User: How does a nanobody grip a mostly helical surface where charged groups, which need polar partners, lie among aromatic and aliphatic side chains that favor burial? The target is a death domain-containing protein from the sponge Amphimedon queenslandica.

Target sequence: MATNPEELKRAFDRELNITDFRLVWEKAGVLAGRWDSIGILLGISYKKLYEIESETKTARGCLQKVFDCWLSRNYDYKSHGVPTLRMLCNSIKSNSGGADLALAIEIAKEYAINLTSSGKATTSPVDTSSK

Starting nanobody: EVQLVESGGGLVQPGGSLRLSCAASGFPINLFAIAWFRQAPGKEREGVSGIDGKDGTTYYADSVKGRFTISSDNAKNTVYLQMNSLRPEDTAVYYCARGLPGLKSWDDPKQYRYWGKGTLVTVSS

Modelled complex:
């Protein structure tokens, strides 16, 4: 992993795919009990979420399928955006506003990104004036 | 964890009013479908009213239209059921339930994965 801030920031915006499943799971798998709100916020269709719910009996398995669907771009990515850690953190930030917000902030900090509690992520700590 | 806690039930005379509350935690209520169901002794659980977070659409059973109003307060993460002109046949345990948004059948209990424990409403003189 890059050690300078600009490399870290670029990694935060790197397009993800299914080979990044383990990375995503390590960062956000703790949110399994909120799999459905995460799926909605990531833009997974309601039809697909109903299918996941009917096929899977554990919250953990449901979240794994949500991430599989997301990383495979099996959703309207033209409207919601391509998979990135920034997209994941923004979706987590929008969920409930409690422990999920704290997790999104901690993930972003690993990549030199300062997320705010009330709005969109800033582009970088050095460009706070562009808010 | 997802939790739904109903309150506001009690004993009221015919023609009276009650306001039920469903306090939600672990999720934002505006992302989901929230509905009230009721079950009288010996009867099947039936849909009373719902609100779909997809577009804010509200639903009512024919038996309660014009008497009951569903509403939400996102700041308090709470859904309300204002029940006016209460009748003895409204006597039941009232449950709050949460399901995925974009419902096809708002009054189908199988569409709702999470349920509260219920609050008793008794309409009796």
């Amino acid at each position: 992993m890059a050690t300078n801030p600009e490399e870290l920031k670029r990694a935060f915006d790197r397009e993800l795919n299914i080979t990044d499943f383990r990375l995503v799971w390590e960062k956000a798998g703790v949110l399994a009990g909120r799999w459905d709100s995460i799926g909605i916020l990531l833009g997974i269709s309601y039809k697909k979420l109903y299918e996941i719910e009917s096929e899977t009996k554990t919250a953990r398995g449901c979240l794994q399928k949500v991430f599989d669907c997301w990383l495979s771009r099996n959703y309207d990515y033209k409207s919601h955006g391509v998979p990135t850690l920034r997209m994941l953190c923004n979706s987590i930030k929008s969920n409930s506003g409690g422990a999920d917000l704290a997790l999104a902030i901690e993930i972003a900090k690993e990549y030199a990104i300062n997320l705010t509690s009330s709005g969109k992520a800033t582009t970088s700590p050095v460009d706070t004036s562009s808010k | 964890e997802v939790q739904l806690v109903e309150s506001g039930g009690g004993l009221v005379q015919p023609g009276g009013s009650l306001r039920l509350s469903c306090a939600a935690s672990g999720f934002p209520i505006n992302l989901f479908a929230i509905a009230w169901f009721r079950q009288a002794p010996g009867k099947e659980r039936e849909g009373v009213s719902g609100i779909d977070g997809k577009d804010g659409t509200t639903y009512y059973a024919d038996s309660v239209k014009g008497r009951f109003t569903i509403s939400s307060d996102n700041a308090k993460n709470t859904v309300y059921l204002q029940m006016n002109s209460l009748r003895p046949e409204d006597t039941a345990v009232y449950y709050c339930a949460r399901g995925l948004p974009g419902l096809k059948s708002w009054d189908d209990p199988k569409q709702y994965r999470y349920w509260g424990k219920g609050t008793l409403v008794t309409v009796s003189s």

Reply: Every structure and outcome here is computed, not measured. Numbering is sequential along each chain, with no antibody scheme. The target's site includes the acids D36 and E53, the aromatics W35, Y46 and Y50, and the aliphatics I40, L41 and L49. Each mutant is compared with the reference, the best design so far.

User: Take F to Y at position 32, in the binder's CDR1. F32 rests against the target's D36, S37 and I40. Is this a predicted improvement?

Reply: No, a step backward, so F32 stays. The mutant has no reliable pose. The added hydroxyl may lack room or a partner there.

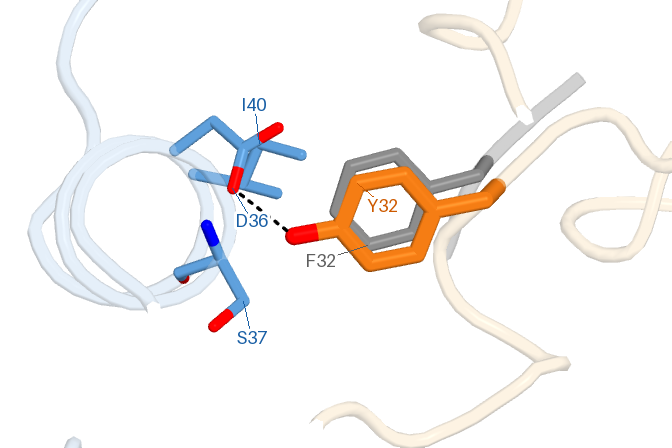
F to Y at position 32 near the target's D36, S37 and I40, with the old side chain gray, the new one orange and target residues blue. Throughout, dashed lines are the polar contacts of just the one model drawn; the discussion ignores those that don't recur across predictions.

User: Assume three CDR3 mutations: L to W at position 100, P to I at 101 and Y to N at 114. L100 touches the target's L49, Y50 and E53, with a backbone hydrogen bond to Y50. P101 touches I40 and Y46, while Y114 grazes G33, W35 and D36. Is binding predicted to drop?

Reply: No, it is predicted to rise greatly, making this the reference. The pose shifts. W100 spans the target's W35, D36, Y46, L49, Y50 and E53, hydrogen-bonding to E53. I101 touches Y46, and N114 has no lasting contact. The binder's K54 leaves Y46, while its L31 gains packing on S37 and a backbone hydrogen bond to Y46. A broad ring with a polar group plausibly suits this mixed surface, but the mutations share the credit.

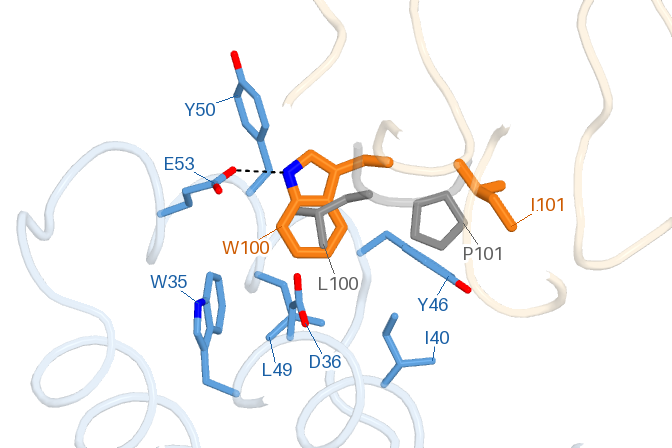
L to W at position 100 and P to I at 101, with the target's W35, D36, I40, Y46, L49, Y50 and E53.

User: Judge R to D at position 113, in CDR3. R113 forms salt bridges with the target's D36 and E53. Does predicted binding drop?

Reply: Yes, steeply, and no dependable pose emerges. Aspartate would forfeit the bridges and bring negative charge toward those acids, so R113 stays.

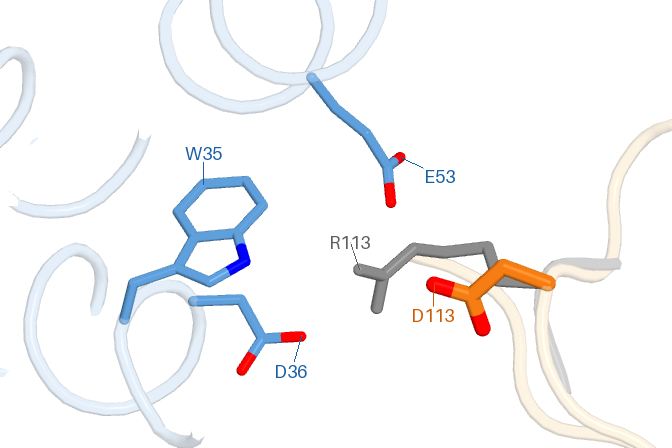
R to D at position 113, overlaid on the earlier pose, with the target's W35, D36 and E53.

User: Consider L to I at position 31, W to I at 100 and R to K at 113. L31 touches the target's S37, I40 and L41, W100 stretches from W35 to E53, and R113 pairs with the acids. How is the modelled bound state affected?

Reply: It is destabilised, and the reference stands. I31 preserves leucine's contacts, but I100 reaches only Y46 and L49, and K113 merely brushes E53. Lost ring area and lost salt bridges are both plausible causes.

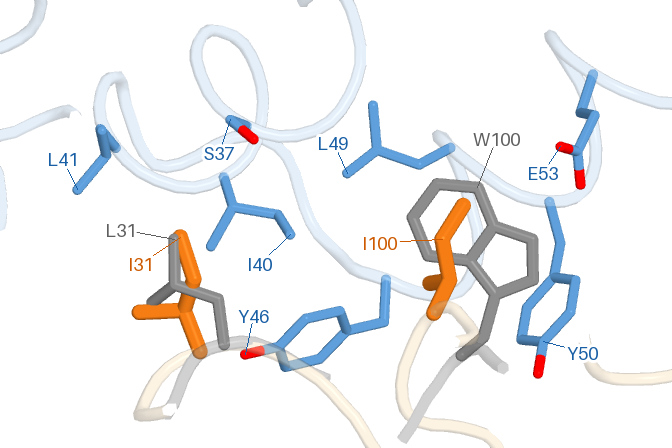
W to I at position 100 and L to I at 31, with the target's S37, I40, L41, Y46, L49, Y50 and E53.

User: Is L to I at position 103 predicted to beat the reference? This CDR3 leucine has no consistent target contact.

Reply: Yes, an improvement, and it becomes the reference. I103 lies against the target's Y46 and Y50. Branching nearer the backbone may present its hydrophobic surface better to those rings.

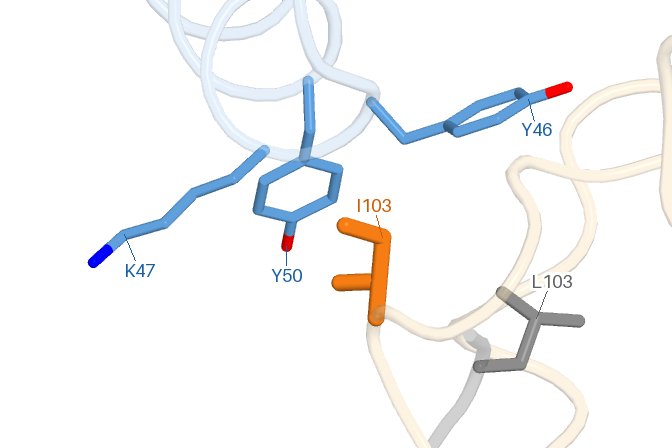
L to I at position 103, with the target's Y46, K47 and Y50.

User: Suppose P to Q at position 28, W to A at 100 and I to Y at 101. P28, in CDR1, grazes the target's S37, N95 and S96. W100 holds its broad patch, now including I40, and I101 touches Y46. Is binding expected to fall?

Reply: Yes, sharply, with no credible pose, so none is kept. Removing the large ring is a likely cause, though the other mutations may contribute.

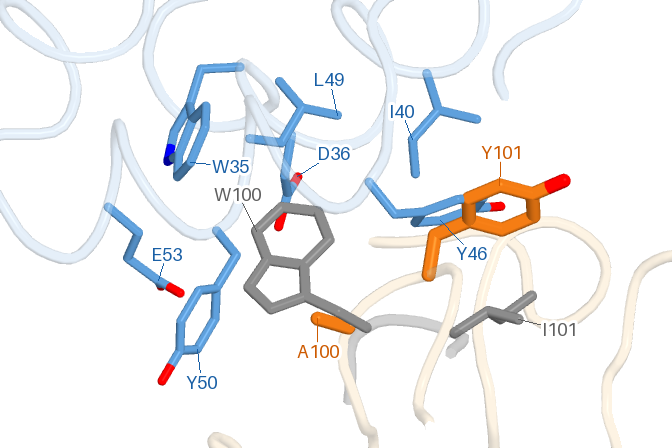
W to A at position 100 and I to Y at 101, overlaid on the earlier pose, with target residues including W35, Y46, Y50 and E53.

User: Judge P to R at position 28 alone, replacing that light contact with the target's S37, N95 and S96. Does predicted binding drop?

Reply: Yes, it drops, and the reference is unchanged. R28 only skims S94 and N95, while the binder's L31 loses S37 and its I103 loses Y46. In this setting, arginine seems to disturb packing without gaining a firm hold.

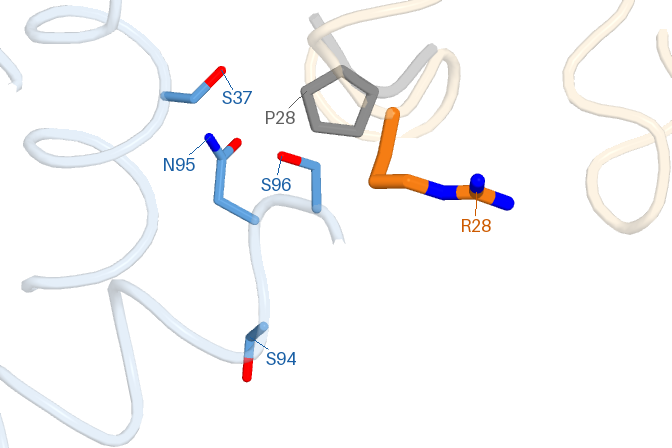
P to R at position 28, with the target's S37, S94, N95 and S96.

User: What do F to S at position 27, P to K at 28 and L to I at 31 do to the modelled bound state? F27 and P28 brush the target around S37 and S96, while L31 touches S37, I40 and L41.

Reply: It is strongly destabilised, with no trustworthy pose, and the reference stays. Losing both phenylalanine and proline might loosen CDR1, but no single mutation can be blamed.

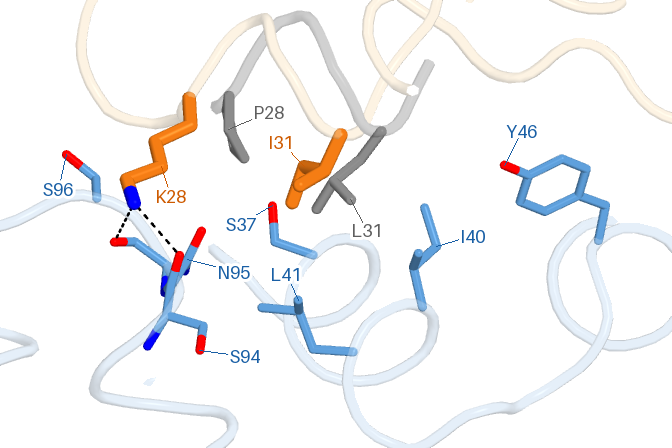
L to I at position 31 and P to K at 28, with the target's S37, I40, L41, Y46, S94, N95 and S96.

User: N114 in the binder has no stable target contact. Is N to Y at position 114, restoring the original residue, a predicted improvement?

Reply: No, a step backward, so N114 remains. Y114 just reaches the target's D36, while R113 loses its bridge to D36 and I103 loses Y46. The bulky ring may crowd its neighbor, which suggests asparagine helps indirectly.

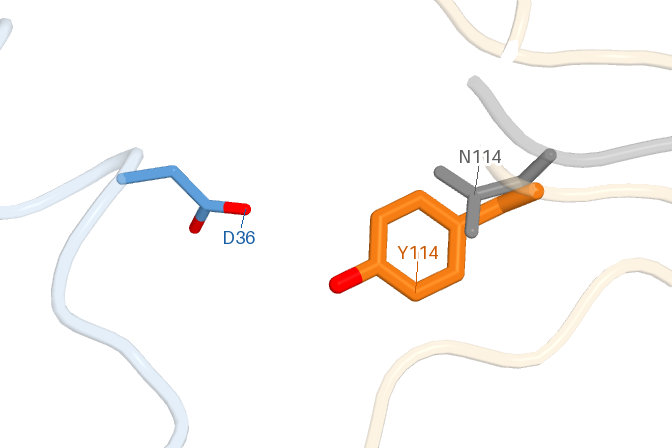
N to Y at position 114, with the target's D36.

User: Assume F to Y at position 27, F to M at 32 and I to V at 103. F27 grazes the target's S37 and S96, F32 touches D36, S37 and I40, and I103 meets Y46 and Y50. Is binding predicted to drop?

Reply: Yes, heavily, so none carries forward. The pose is uncertain, but flexible methionine and shorter valine could each loosen packing.

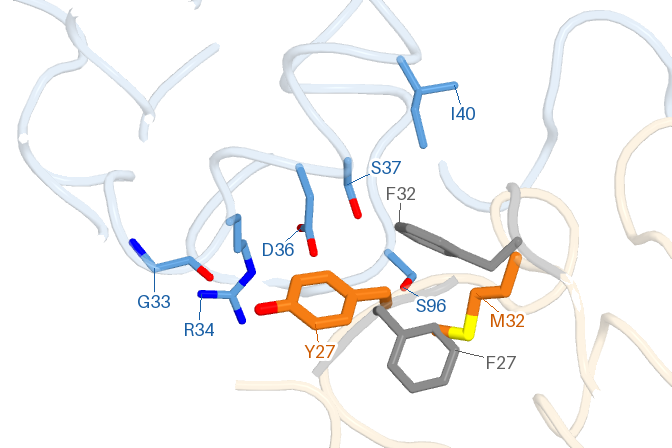
F to Y at position 27 and F to M at 32, overlaid on the earlier pose, with target residues including D36, S37, I40 and S96.

User: Judge I to T at position 101, where isoleucine leans on the target's Y46. Does predicted binding drop?

Reply: Yes, it drops, and I101 stays. T101 hardly reaches Y46, and the binder's I103 loses both Y46 and Y50. The smaller, polar residue probably supports this hydrophobic cluster less well.

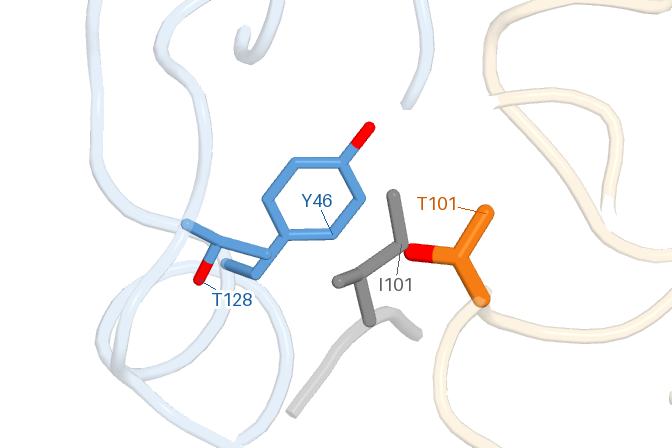
I to T at position 101, with the target's Y46 and T128.

User: Take N to T at position 30, I to E at 103 and R to N at 113. N30 makes no regular contact, I103 meets the target's Y46 and Y50, and R113 bridges D36 and E53. How does the modelled bound state respond?

Reply: It is greatly destabilised, with no convincing pose, and the reference holds. Putting a charge beside the rings and removing one beside the acids could both be costly.

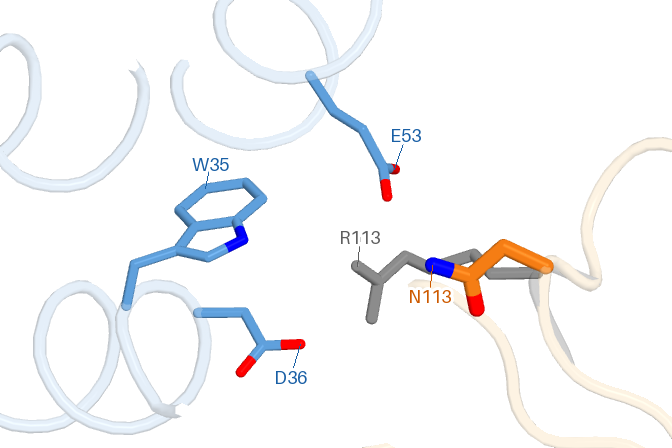
R to N at position 113, overlaid on the earlier pose, with the target's W35, D36 and E53.

User: Is P to R at position 28 with W to Y at 100 a predicted improvement? P28 lightly meets the target's S37, N95 and S96, and W100 covers its wide patch, hydrogen-bonding to E53.

Reply: Yes, an improvement, and both enter the reference. Y100 hydrogen-bonds to D36 as well as E53, and lies against D36, Y46, L49 and Y50. R28 touches N95 and hydrogen-bonds to the backbone of S94. Because R28 alone fared worse, tyrosine may drive the gain or let arginine settle, but Y100 is never assessed alone.

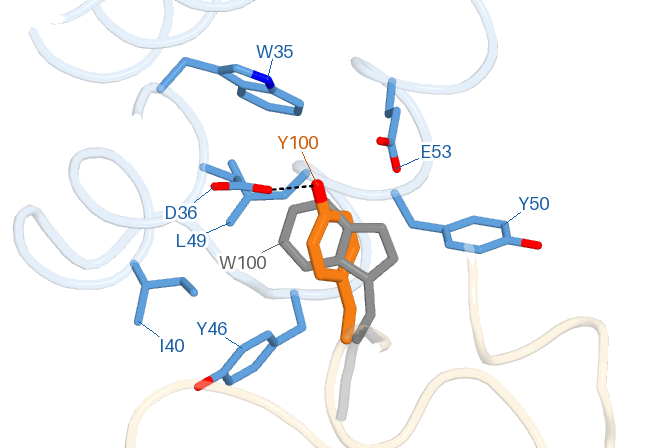
W to Y at position 100, with the target's W35, D36, I40, Y46, L49, Y50 and E53.

User: Suppose R to I at position 28 and I to L at 101. R28 holds the target's S94 and N95, and I101 touches Y46. Is binding expected to fall?

Reply: Yes, it is predicted to fall, so neither is kept. I28 meets N95 and S96 without the hydrogen bond. L101 retains Y46, and the binder's K54 regains it, but I103 loses it. Either the missing bond or altered CDR3 packing could be responsible.

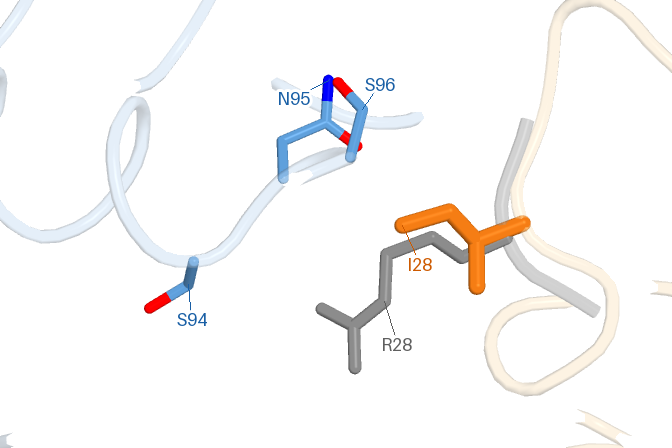
R to I at position 28, with the target's S94, N95 and S96.

User: Judge F to L at position 32, I to V at 101 and I to L at 103. F32 touches the target's D36 and I40, I101 touches Y46, and I103 meets Y46, K47 and Y50. Does predicted binding drop?

Reply: Yes, severely, leaving no reliable pose, and the reference stands. All three remain hydrophobic, so shape and size probably matter too.

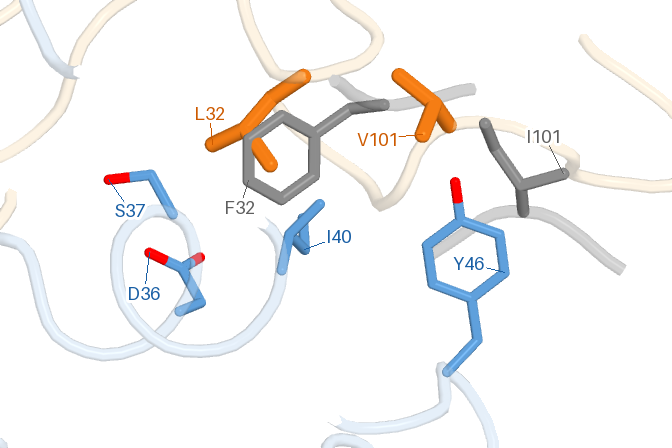
F to L at position 32 and I to V at 101, with the target's D36, S37, I40 and Y46.

User: Which design is best overall?

Reply: The one carrying R28, Y100, I101, I103 and N114. It is predicted to bind far better than the start, with a confidently modelled interface.

Final sequence: EVQLVESGGGLVQPGGSLRLSCAASGFRINLFAIAWFRQAPGKEREGVSGIDGKDGTTYYADSVKGRFTISSDNAKNTVYLQMNSLRPEDTAVYYCARGYIGIKSWDDPKQYRNWGKGTLVTVSS

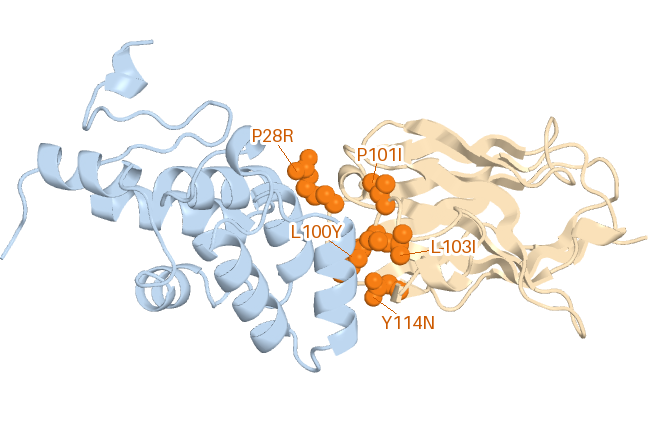
The final complex, with the target pale blue, the binder pale orange and side chains that differ from the start as orange spheres.

User: What does this target want from a binder?

Reply: The predictions favor an aromatic with a hydrogen-bond donor at binder position 100, reaching the target's tyrosines and acids together. They favor isoleucines at 101 and 103 against Y46 and, for 103, Y50, with L31 and F32 covering the area around I40. Arginines suit the acids, with R98 pairing with D36 and R113 with E53. R28 is favored only alongside Y100, and asparagine does better than tyrosine at 114.

They disfavor tyrosine at 32, threonine at 101 and especially aspartate at 113. Mutants lacking a ring at 100 after the pose shift, or with lysine or asparagine at 113, also fare worse, though always in combination with other mutations.